User: The target is the phosphatase-like domain-containing protein annotated as beta-lactamase hydrolase-like.

Target sequence: MDIRQLTPDFAVSPQIDPTDVPQIAAAGFKTVVCNRPDEEVPVELGFETMKIAVEAAGLTFINLPATHQTLSLNMAQHQASLVDDAGGPVLAYCASGTRSSIIWSFGMAGRLPTDEIISATTKAGYQLGQMRPQLDAIAAQ

Starting minibinder sequence: MSEKLRAFKEELQKYANKGITDEEYKSIARKYLGSKPSDIQGAFRLDKDEFALVYKGKIYFITIVDGKIKIN

Backbone model:
Amino acid sequence: MDIRQLTPDFAVSPQIDPTDVPQIAAAGFKTVVCNRPDEEVPVELGFETMKIAVEAAGLTFINLPATHQTLSLNMAQHQASLVDDAGGPVLAYCASGTRSSIIWSFGMAGRLPTDEIISATTKAGYQLGQMRPQLDAIAAQ
Amino acid sequence: MSEKLRAFKEELQKYANKGITDEEYKSIARKYLGSKPSDIQGAFRLDKDEFALVYKGKIYFITIVDGKIKIN
């Protein structure tokens, strides 16, 4: 299990499985968000399987897959509001954590300086500096 | 999926096993999607098996899963 902290309340990770969930709960996370489309994984890692495991541990599970059809500023702002309202730390995952970090970055654009967003993702091991024009465009709205 | 995106995916598929550098990815994107240069707002490698494309105002994630190119 590889947790990549972005803020005190939000972390990302590569793909997890049901056996990671007790550790995730013990680490203090209250909500798990799946950003990975089911078409990328076998059924035993699909969102329905993960939802069952996460909820059995007493945590909240939310499926928000990132595709060109679903990814929007609204989706990213929705995820940011889920973090604001979660009542505890949130873990989001995808294949490597990169898409989850991009979604977080879009949700924070205009709320945090772009340099601070890029610094957080870089410190977590994600090289997202090329997204700066997209983040600046969102911030200017 | 548009004809251009399908052709782009098919070209990427030829290189999936050897890996695709950021420069190769950008070159292929320009060749297959860049007949109107303003259509590509961004194309860059995120990780070994993950790429981003900002095309005609939409963000696509291109991943390599079990040697297959997926565009999401």

Expert: All structures and changes in binding discussed here are computed from modelled interfaces, not measured.

User: Binder D47, on strand 1, only grazes target S96. What does D47S do?

Expert: Predicted affinity is lower, so the starting design stays as the reference. The mutant cannot be placed reliably on the target, which leaves its contacts unknown. The aspartate's faint contact does not by itself explain the loss.

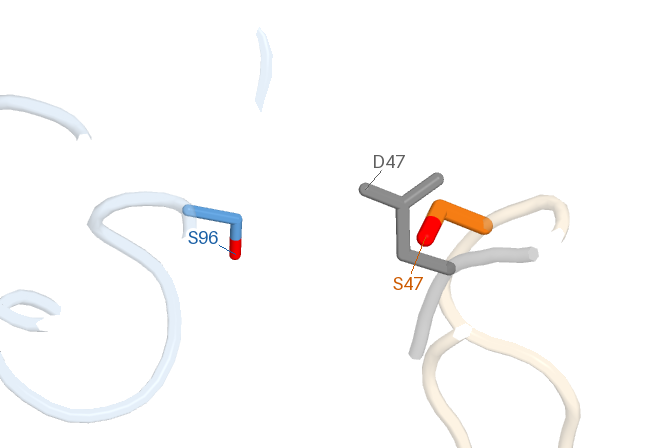
Binder edit D47S beside target S96, with the old side chain in gray, the new one in orange and target residues in blue. Each close-up shows one of several predicted models, with close polar atoms joined by dashes; only those that persist from model to model count as bonds in the text.

User: What about K70R, on binder strand 4, where the lysine brushes target E39?

Expert: Predicted affinity is essentially unchanged, and the edit is not kept. The arginine forms a hydrogen bond to the backbone of target E39, but that bond may only repay the cost of taking a flexible, charged group out of water.

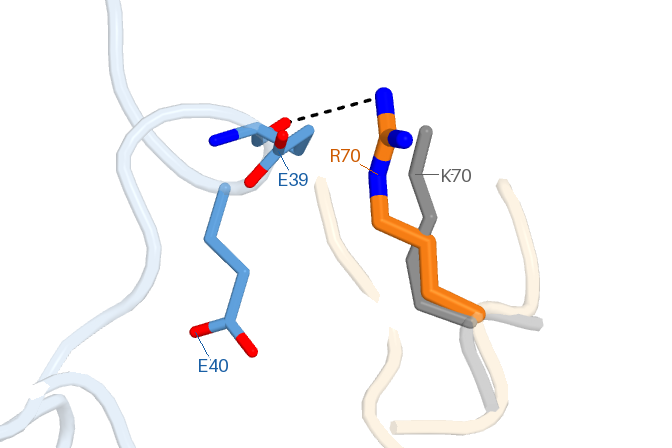
Binder edit K70R with target E39 and E40.

User: Binder F44, on strand 1, rests against target Q130 and M131. How does F44L compare?

Expert: It performs about as well as the reference in silico, and F44 stays. Leucine still meets target Q130 but no longer M131. Elsewhere, binder K26 loses its hydrogen bond to target Q130, while binder D47 settles against target S96. These changes may be minor or may offset one another.

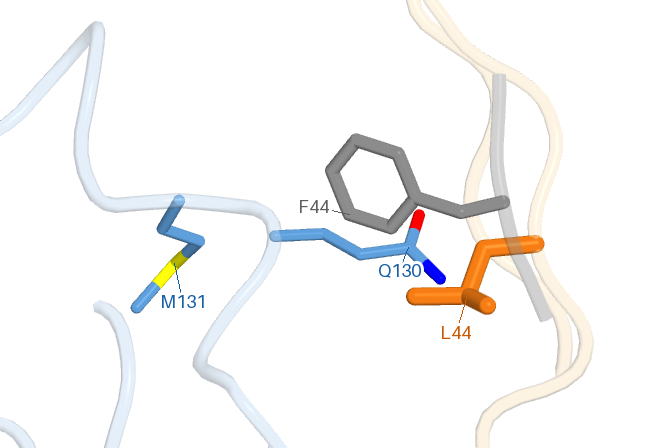
Binder edit F44L with target Q130 and M131.

User: On strand 3, binder F61 sits among target A66, L71, R99 and I102. What happens with F61Y?

Expert: The edit is expected to reduce affinity and is dropped. No dependable bound arrangement emerges. Tyrosine adds only a hydroxyl, so a reasonable inference is that this largely nonpolar site lacks the room or a hydrogen-bonding partner for it.

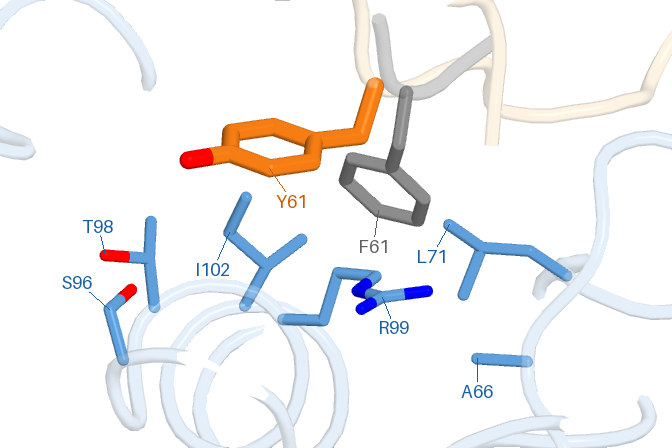
Binder edit F61Y among target A66, L71, S96, T98, R99 and I102.

User: Further along that strand, binder V65 makes glancing contact with target E40. How does V65R fare?

Expert: It gives a predicted loss, and the reference is unchanged. Arginine might seem a natural partner for a glutamate, but the modelled complex is too uncertain to show any pairing. Valine's compact, branched shape favors a strand and may fit here better than a longer side chain.

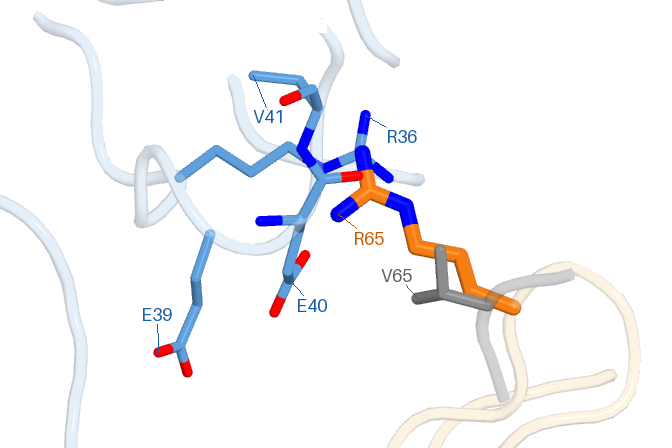
Binder edit V65R, laid onto the reference's pose, with target R36, E39, E40 and V41.

User: Binder R30, in helix 2, has no consistent contact with the target. What is the result of R30I?

Expert: Predicted affinity rises, and this mutant becomes the reference. Isoleucine has no consistent target contact either, and the hydrogen bond from binder K26 to target Q130 disappears, so the contacts do not explain the gain. An indirect effect on the binder's own fold is possible.

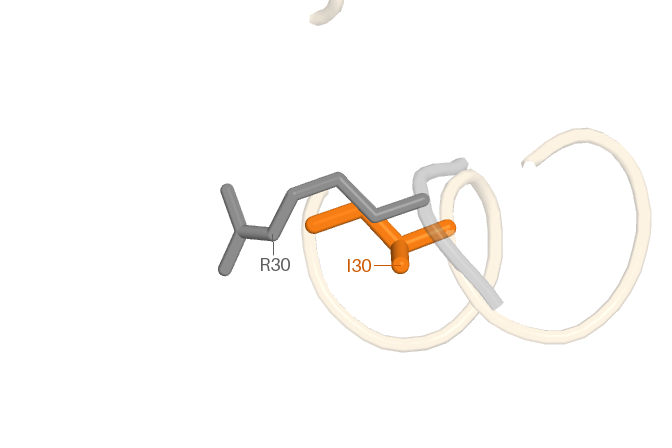
Binder edit R30I, with no target residue near enough to be drawn.

User: Binder Y60, on strand 3, lies against target H68. What does Y60H do on the R30I background?

Expert: Predicted affinity falls sharply, so Y60 is retained. The mutant has no well-defined position on the target. The smaller, more polar histidine ring probably cannot replace the broad surface that tyrosine offers to target H68.

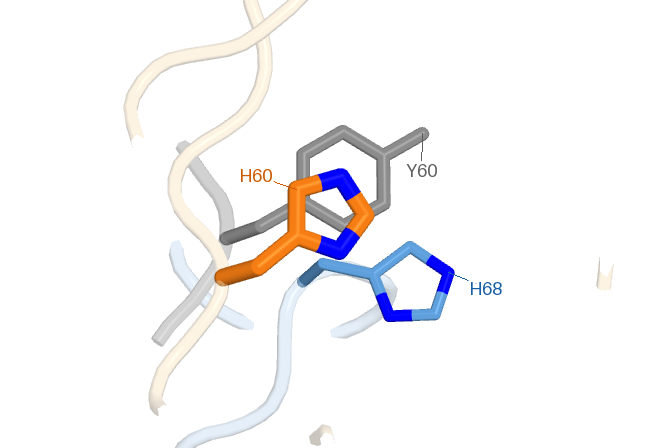
Binder edit Y60H with target H68.

User: In this reference, binder F61 touches target A66, L71 and R99. How about F61M?

Expert: That brings a large predicted loss and is not carried forward. There is no trustworthy complex from which to read new contacts. Methionine is hydrophobic but flexible, which suggests that the site needs the flat, rigid shape of phenylalanine as well as its nonpolar character.

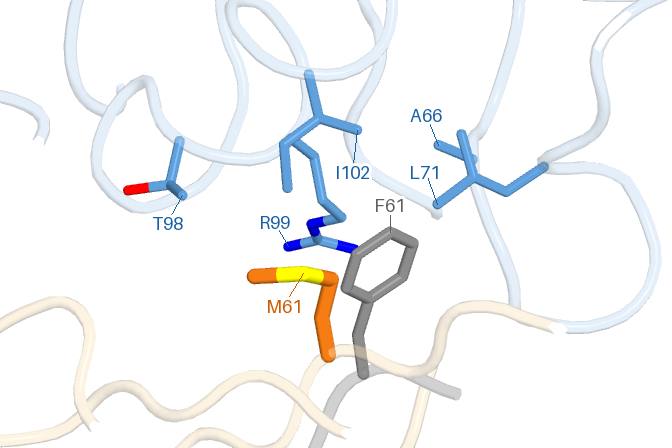
Binder edit F61M among target A66, L71, T98, R99 and I102.

User: And F61D, replacing the same ring beside target A66, L71 and R99?

Expert: Predicted affinity is far lower, and the reference stands. How this mutant would sit is unresolved. Aspartate removes most of the packing surface, and the cost of burying its charge likely outweighs any attraction to target R99.

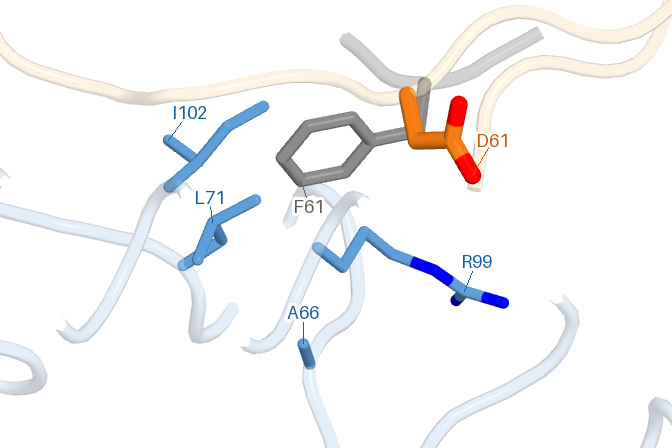
Binder edit F61D with target A66, L71, R99 and I102.

User: Binder N72, at the end of strand 4, hydrogen-bonds to target E40 and leans on target T67. What does N72H change?

Expert: The mutant outperforms the reference in silico, making R30I+N72H the new reference. Histidine keeps the hydrogen bond and the contact with target T67, and it also fits against target P37, E39 and E40. Binder D47 gains a hydrogen bond to target T98. The ring probably helps by covering more surface while preserving the polar role of asparagine.

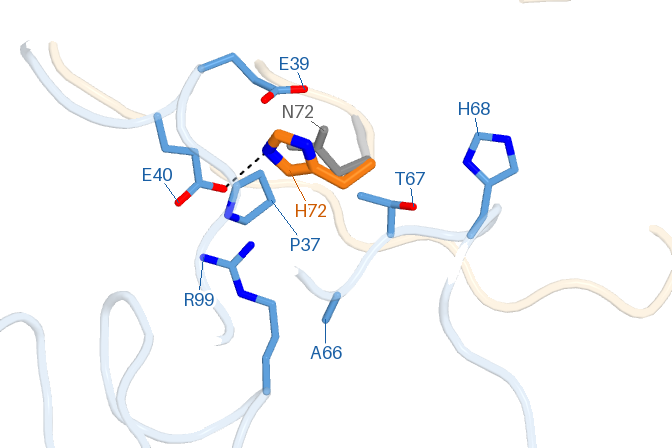
Binder edit N72H with target P37, E39, E40, A66, T67, H68 and R99.

User: Binder F61 now contacts target A66, L71, R99 and I102. What is predicted for F61Q?

Expert: The edit is expected to reduce affinity greatly and is set aside. The prediction does not settle on a binding mode. Although glutamine is uncharged, its flexible chain and polar amide are presumably a poor substitute for a phenyl ring against target L71 and I102.

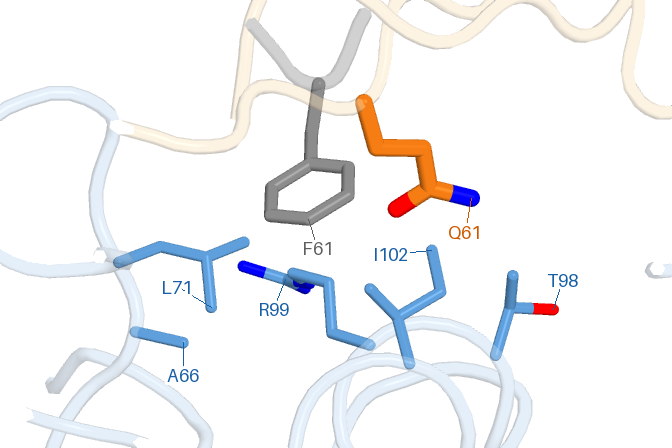
Binder edit F61Q among target A66, L71, T98, R99 and I102.

User: Nearby on strand 3, binder I59 nestles against target L71 and F106. What comes of I59V?

Expert: Predicted affinity falls steeply, so I59 stays. Valine keeps the contact with target L71 but no longer reaches F106. Binder F61 also loses target I102, and binder H72 loses target E39. Removing a single carbon seems to loosen the fit well beyond the edited position.

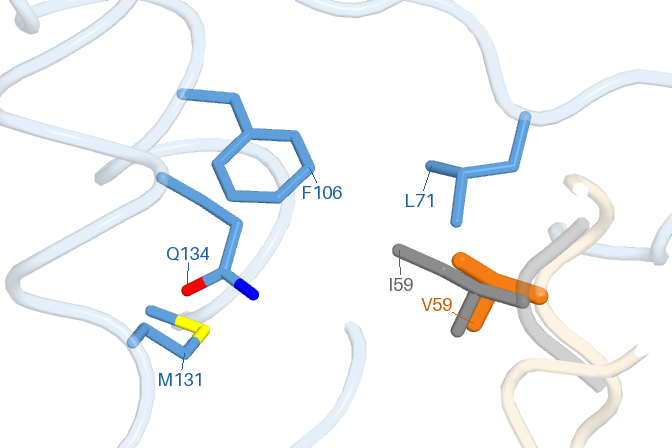
Binder edit I59V with target L71, F106, M131 and Q134.

User: What if that isoleucine, next to target L71 and F106, is changed by I59F?

Expert: This mutant underperforms by a wide margin in silico and is not kept. Phenylalanine touches target L71 and F106 and adds I102, so lost contacts are not the explanation. Taken with I59V, the result suggests that size and shape must match closely, with valine too short and the ring awkward to accommodate.

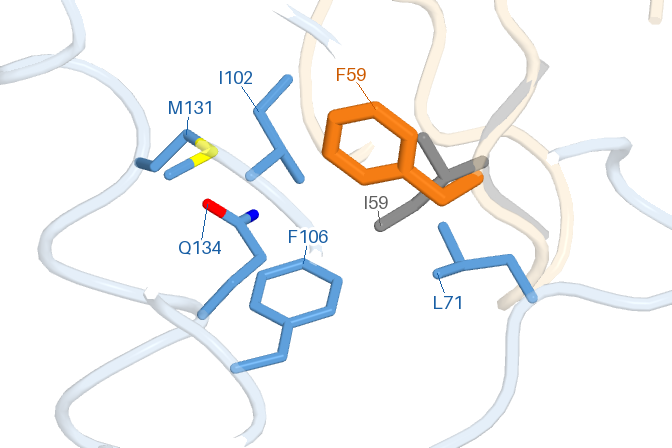
Binder edit I59F with target L71, I102, F106, M131 and Q134.

User: Binder H72 lies against target P37, E39, E40 and T67, with a hydrogen bond to E40. How does H72R do?

Expert: The predicted loss is large, and histidine remains. Despite the nearby target glutamates, the mutant finds no reliable placement. A compact hydrogen-bonding side chain, such as asparagine or especially histidine, may suit this spot better than a long, charged one.

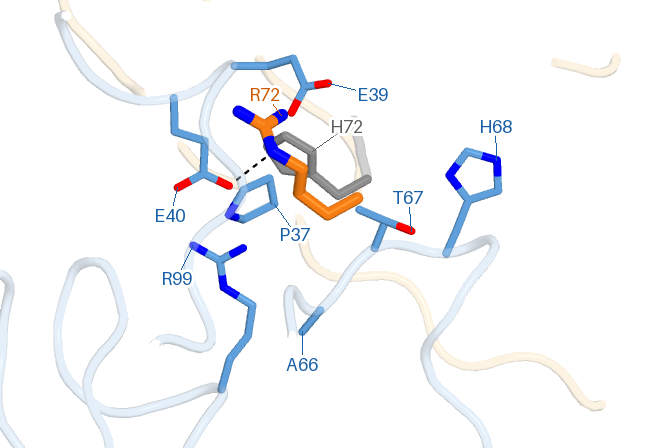
Binder edit H72R with target P37, E39, E40, A66, T67, H68 and R99.

User: Binder K70 still only skims target E39. What is the effect of K70I?

Expert: Predicted affinity is higher, and the reference becomes R30I+K70I+N72H. Isoleucine sits against both target E39 and E40. Glutamates have nonpolar carbons beneath their charged tips, and a branched, strand-favoring side chain may cover these better than lysine or arginine does.

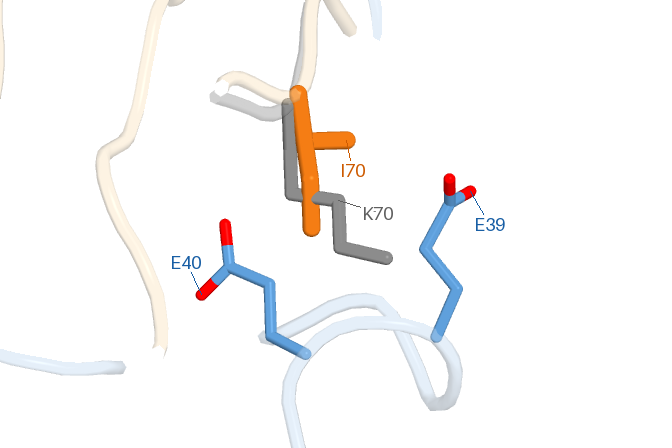
Binder edit K70I with target E39 and E40.

User: On that background, what does F61L do where the binder's ring meets target A66, L71, R99 and I102?

Expert: Predicted affinity is much lower, so the edit is left out. The mutant's position is too uncertain to assign contacts. As with methionine, hydrophobicity alone appears insufficient, perhaps because leucine lacks the reach and flat face of the ring.

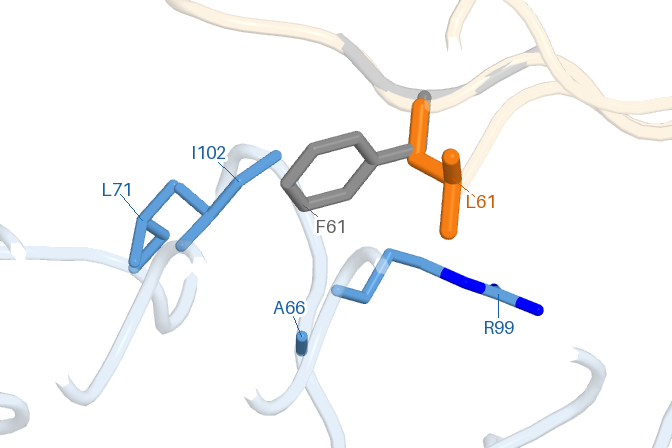
Binder edit F61L, laid onto the reference's pose, with target A66, L71, R99 and I102.

User: Binder V65 now rests on target E40. How does V65L compare?

Expert: It strongly underperforms the reference in silico, and valine is retained. Leucine still contacts target E40, but binder T63 loses both its hydrogen bond and its packing with that residue. The longer side chain may disturb the neighboring fit, which would also agree with the V65R result.

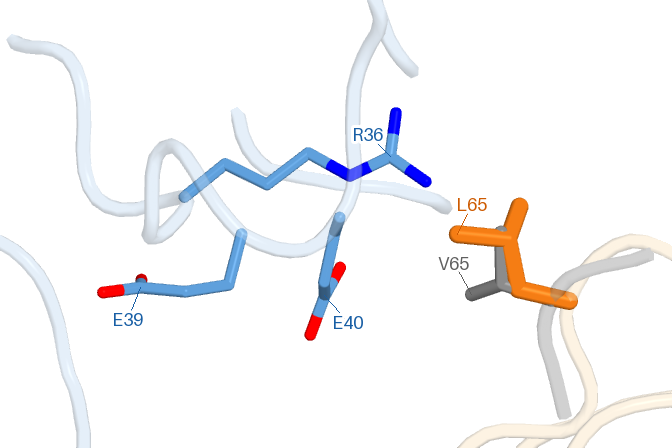
Binder edit V65L with target R36, E39 and E40.

User: What does F61Y do in the current reference, where binder F61 is still surrounded by target A66, L71, R99 and I102?

Expert: Here it produces a large predicted loss, and F61 stays. The binder shifts, and tyrosine lies against target T98 and R99, away from A66, L71 and I102. Target Q134 gains a backbone hydrogen bond involving binder Q41 and a contact with binder V54. However, the hydrogen bonds from binder D47 to target S96 and from binder T63 to target E40 are lost, as is the salt bridge between binder E50 and target R99. The hydroxyl seems to be accommodated only by displacing the interface.

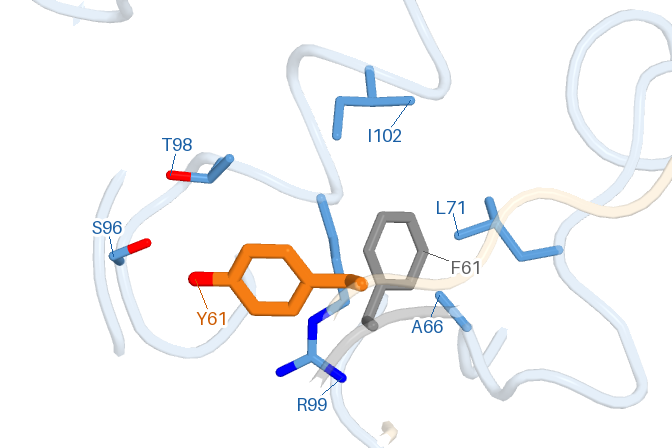
Binder edit F61Y among target A66, L71, S96, T98, R99 and I102.

User: And F61D in this reference, starting from those same contacts with target A66, L71, R99 and I102?

Expert: Predicted affinity again falls sharply, leaving the reference as it is. No credible bound arrangement is found. The added packing on binder strand 4 apparently cannot make up for exchanging the ring for a small, charged group.

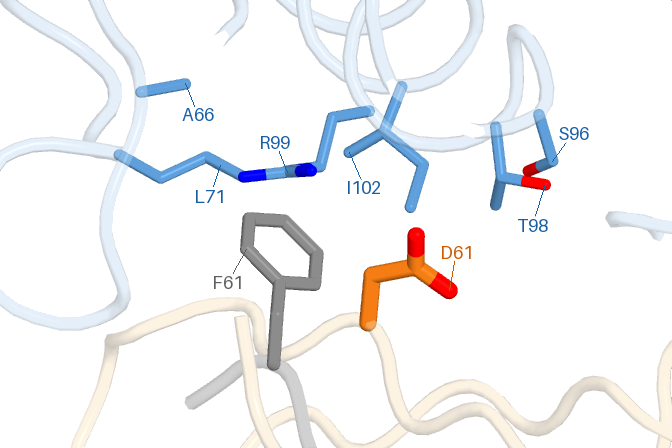
Binder edit F61D among target A66, L71, S96, T98, R99 and I102.

User: Which design ranks highest overall?

Expert: R30I+K70I+N72H does, with a predicted affinity far higher than that of the starting design and a confidently modelled interface.

Its sequence is: MSEKLRAFKEELQKYANKGITDEEYKSIAIKYLGSKPSDIQGAFRLDKDEFALVYKGKIYFITIVDGKIIIH

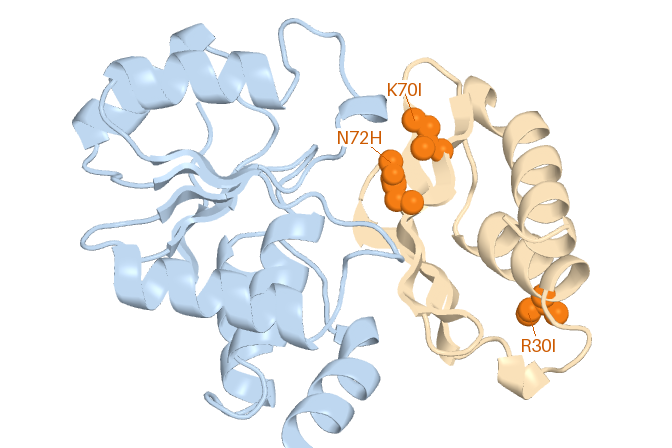
The whole final complex, with the target in pale blue, the binder in pale orange and the side chains changed by R30I+K70I+N72H as orange spheres.

User: What does this target want from a binder?

Expert: The predictions favor a closely fitted hydrophobic center on binder strand 3. Phenylalanine at 61 meets target A66, L71, R99 and I102, and it outranks tyrosine, methionine, leucine, glutamine and aspartate. Isoleucine at 59 suits target L71 and F106 better than valine or phenylalanine, and tyrosine at 60 is preferred to histidine against target H68.

Around target E39 and E40, they favor compact side chains that pack closely: valine at binder 65, isoleucine at 70 and histidine at 72, with binder T63 and H72 both hydrogen-bonding to target E40. The backbone of binder H72 also pairs with that of target H68.

Elsewhere in the modelled interface, binder D47 and E50 hydrogen-bond to target S96, binder E50 forms a salt bridge with target R99, and binder L46 covers target T98 and I102. Aspartate is preferred to serine at 47, while the roles of binder L46, E50 and T63 are inferred from contacts alone. Binder position 44, by target Q130, tolerates either phenylalanine or leucine, and isoleucine is favored at binder 30 for reasons the contacts do not reveal.

The predictions argue against replacing the phenyl ring at binder 61, resizing the side chain at 59 or lengthening it at 65. They also give no support to adding arginine simply because target glutamates are near, since it leaves predicted affinity about level at binder 70 and lowers it at 65 and, sharply, at 72.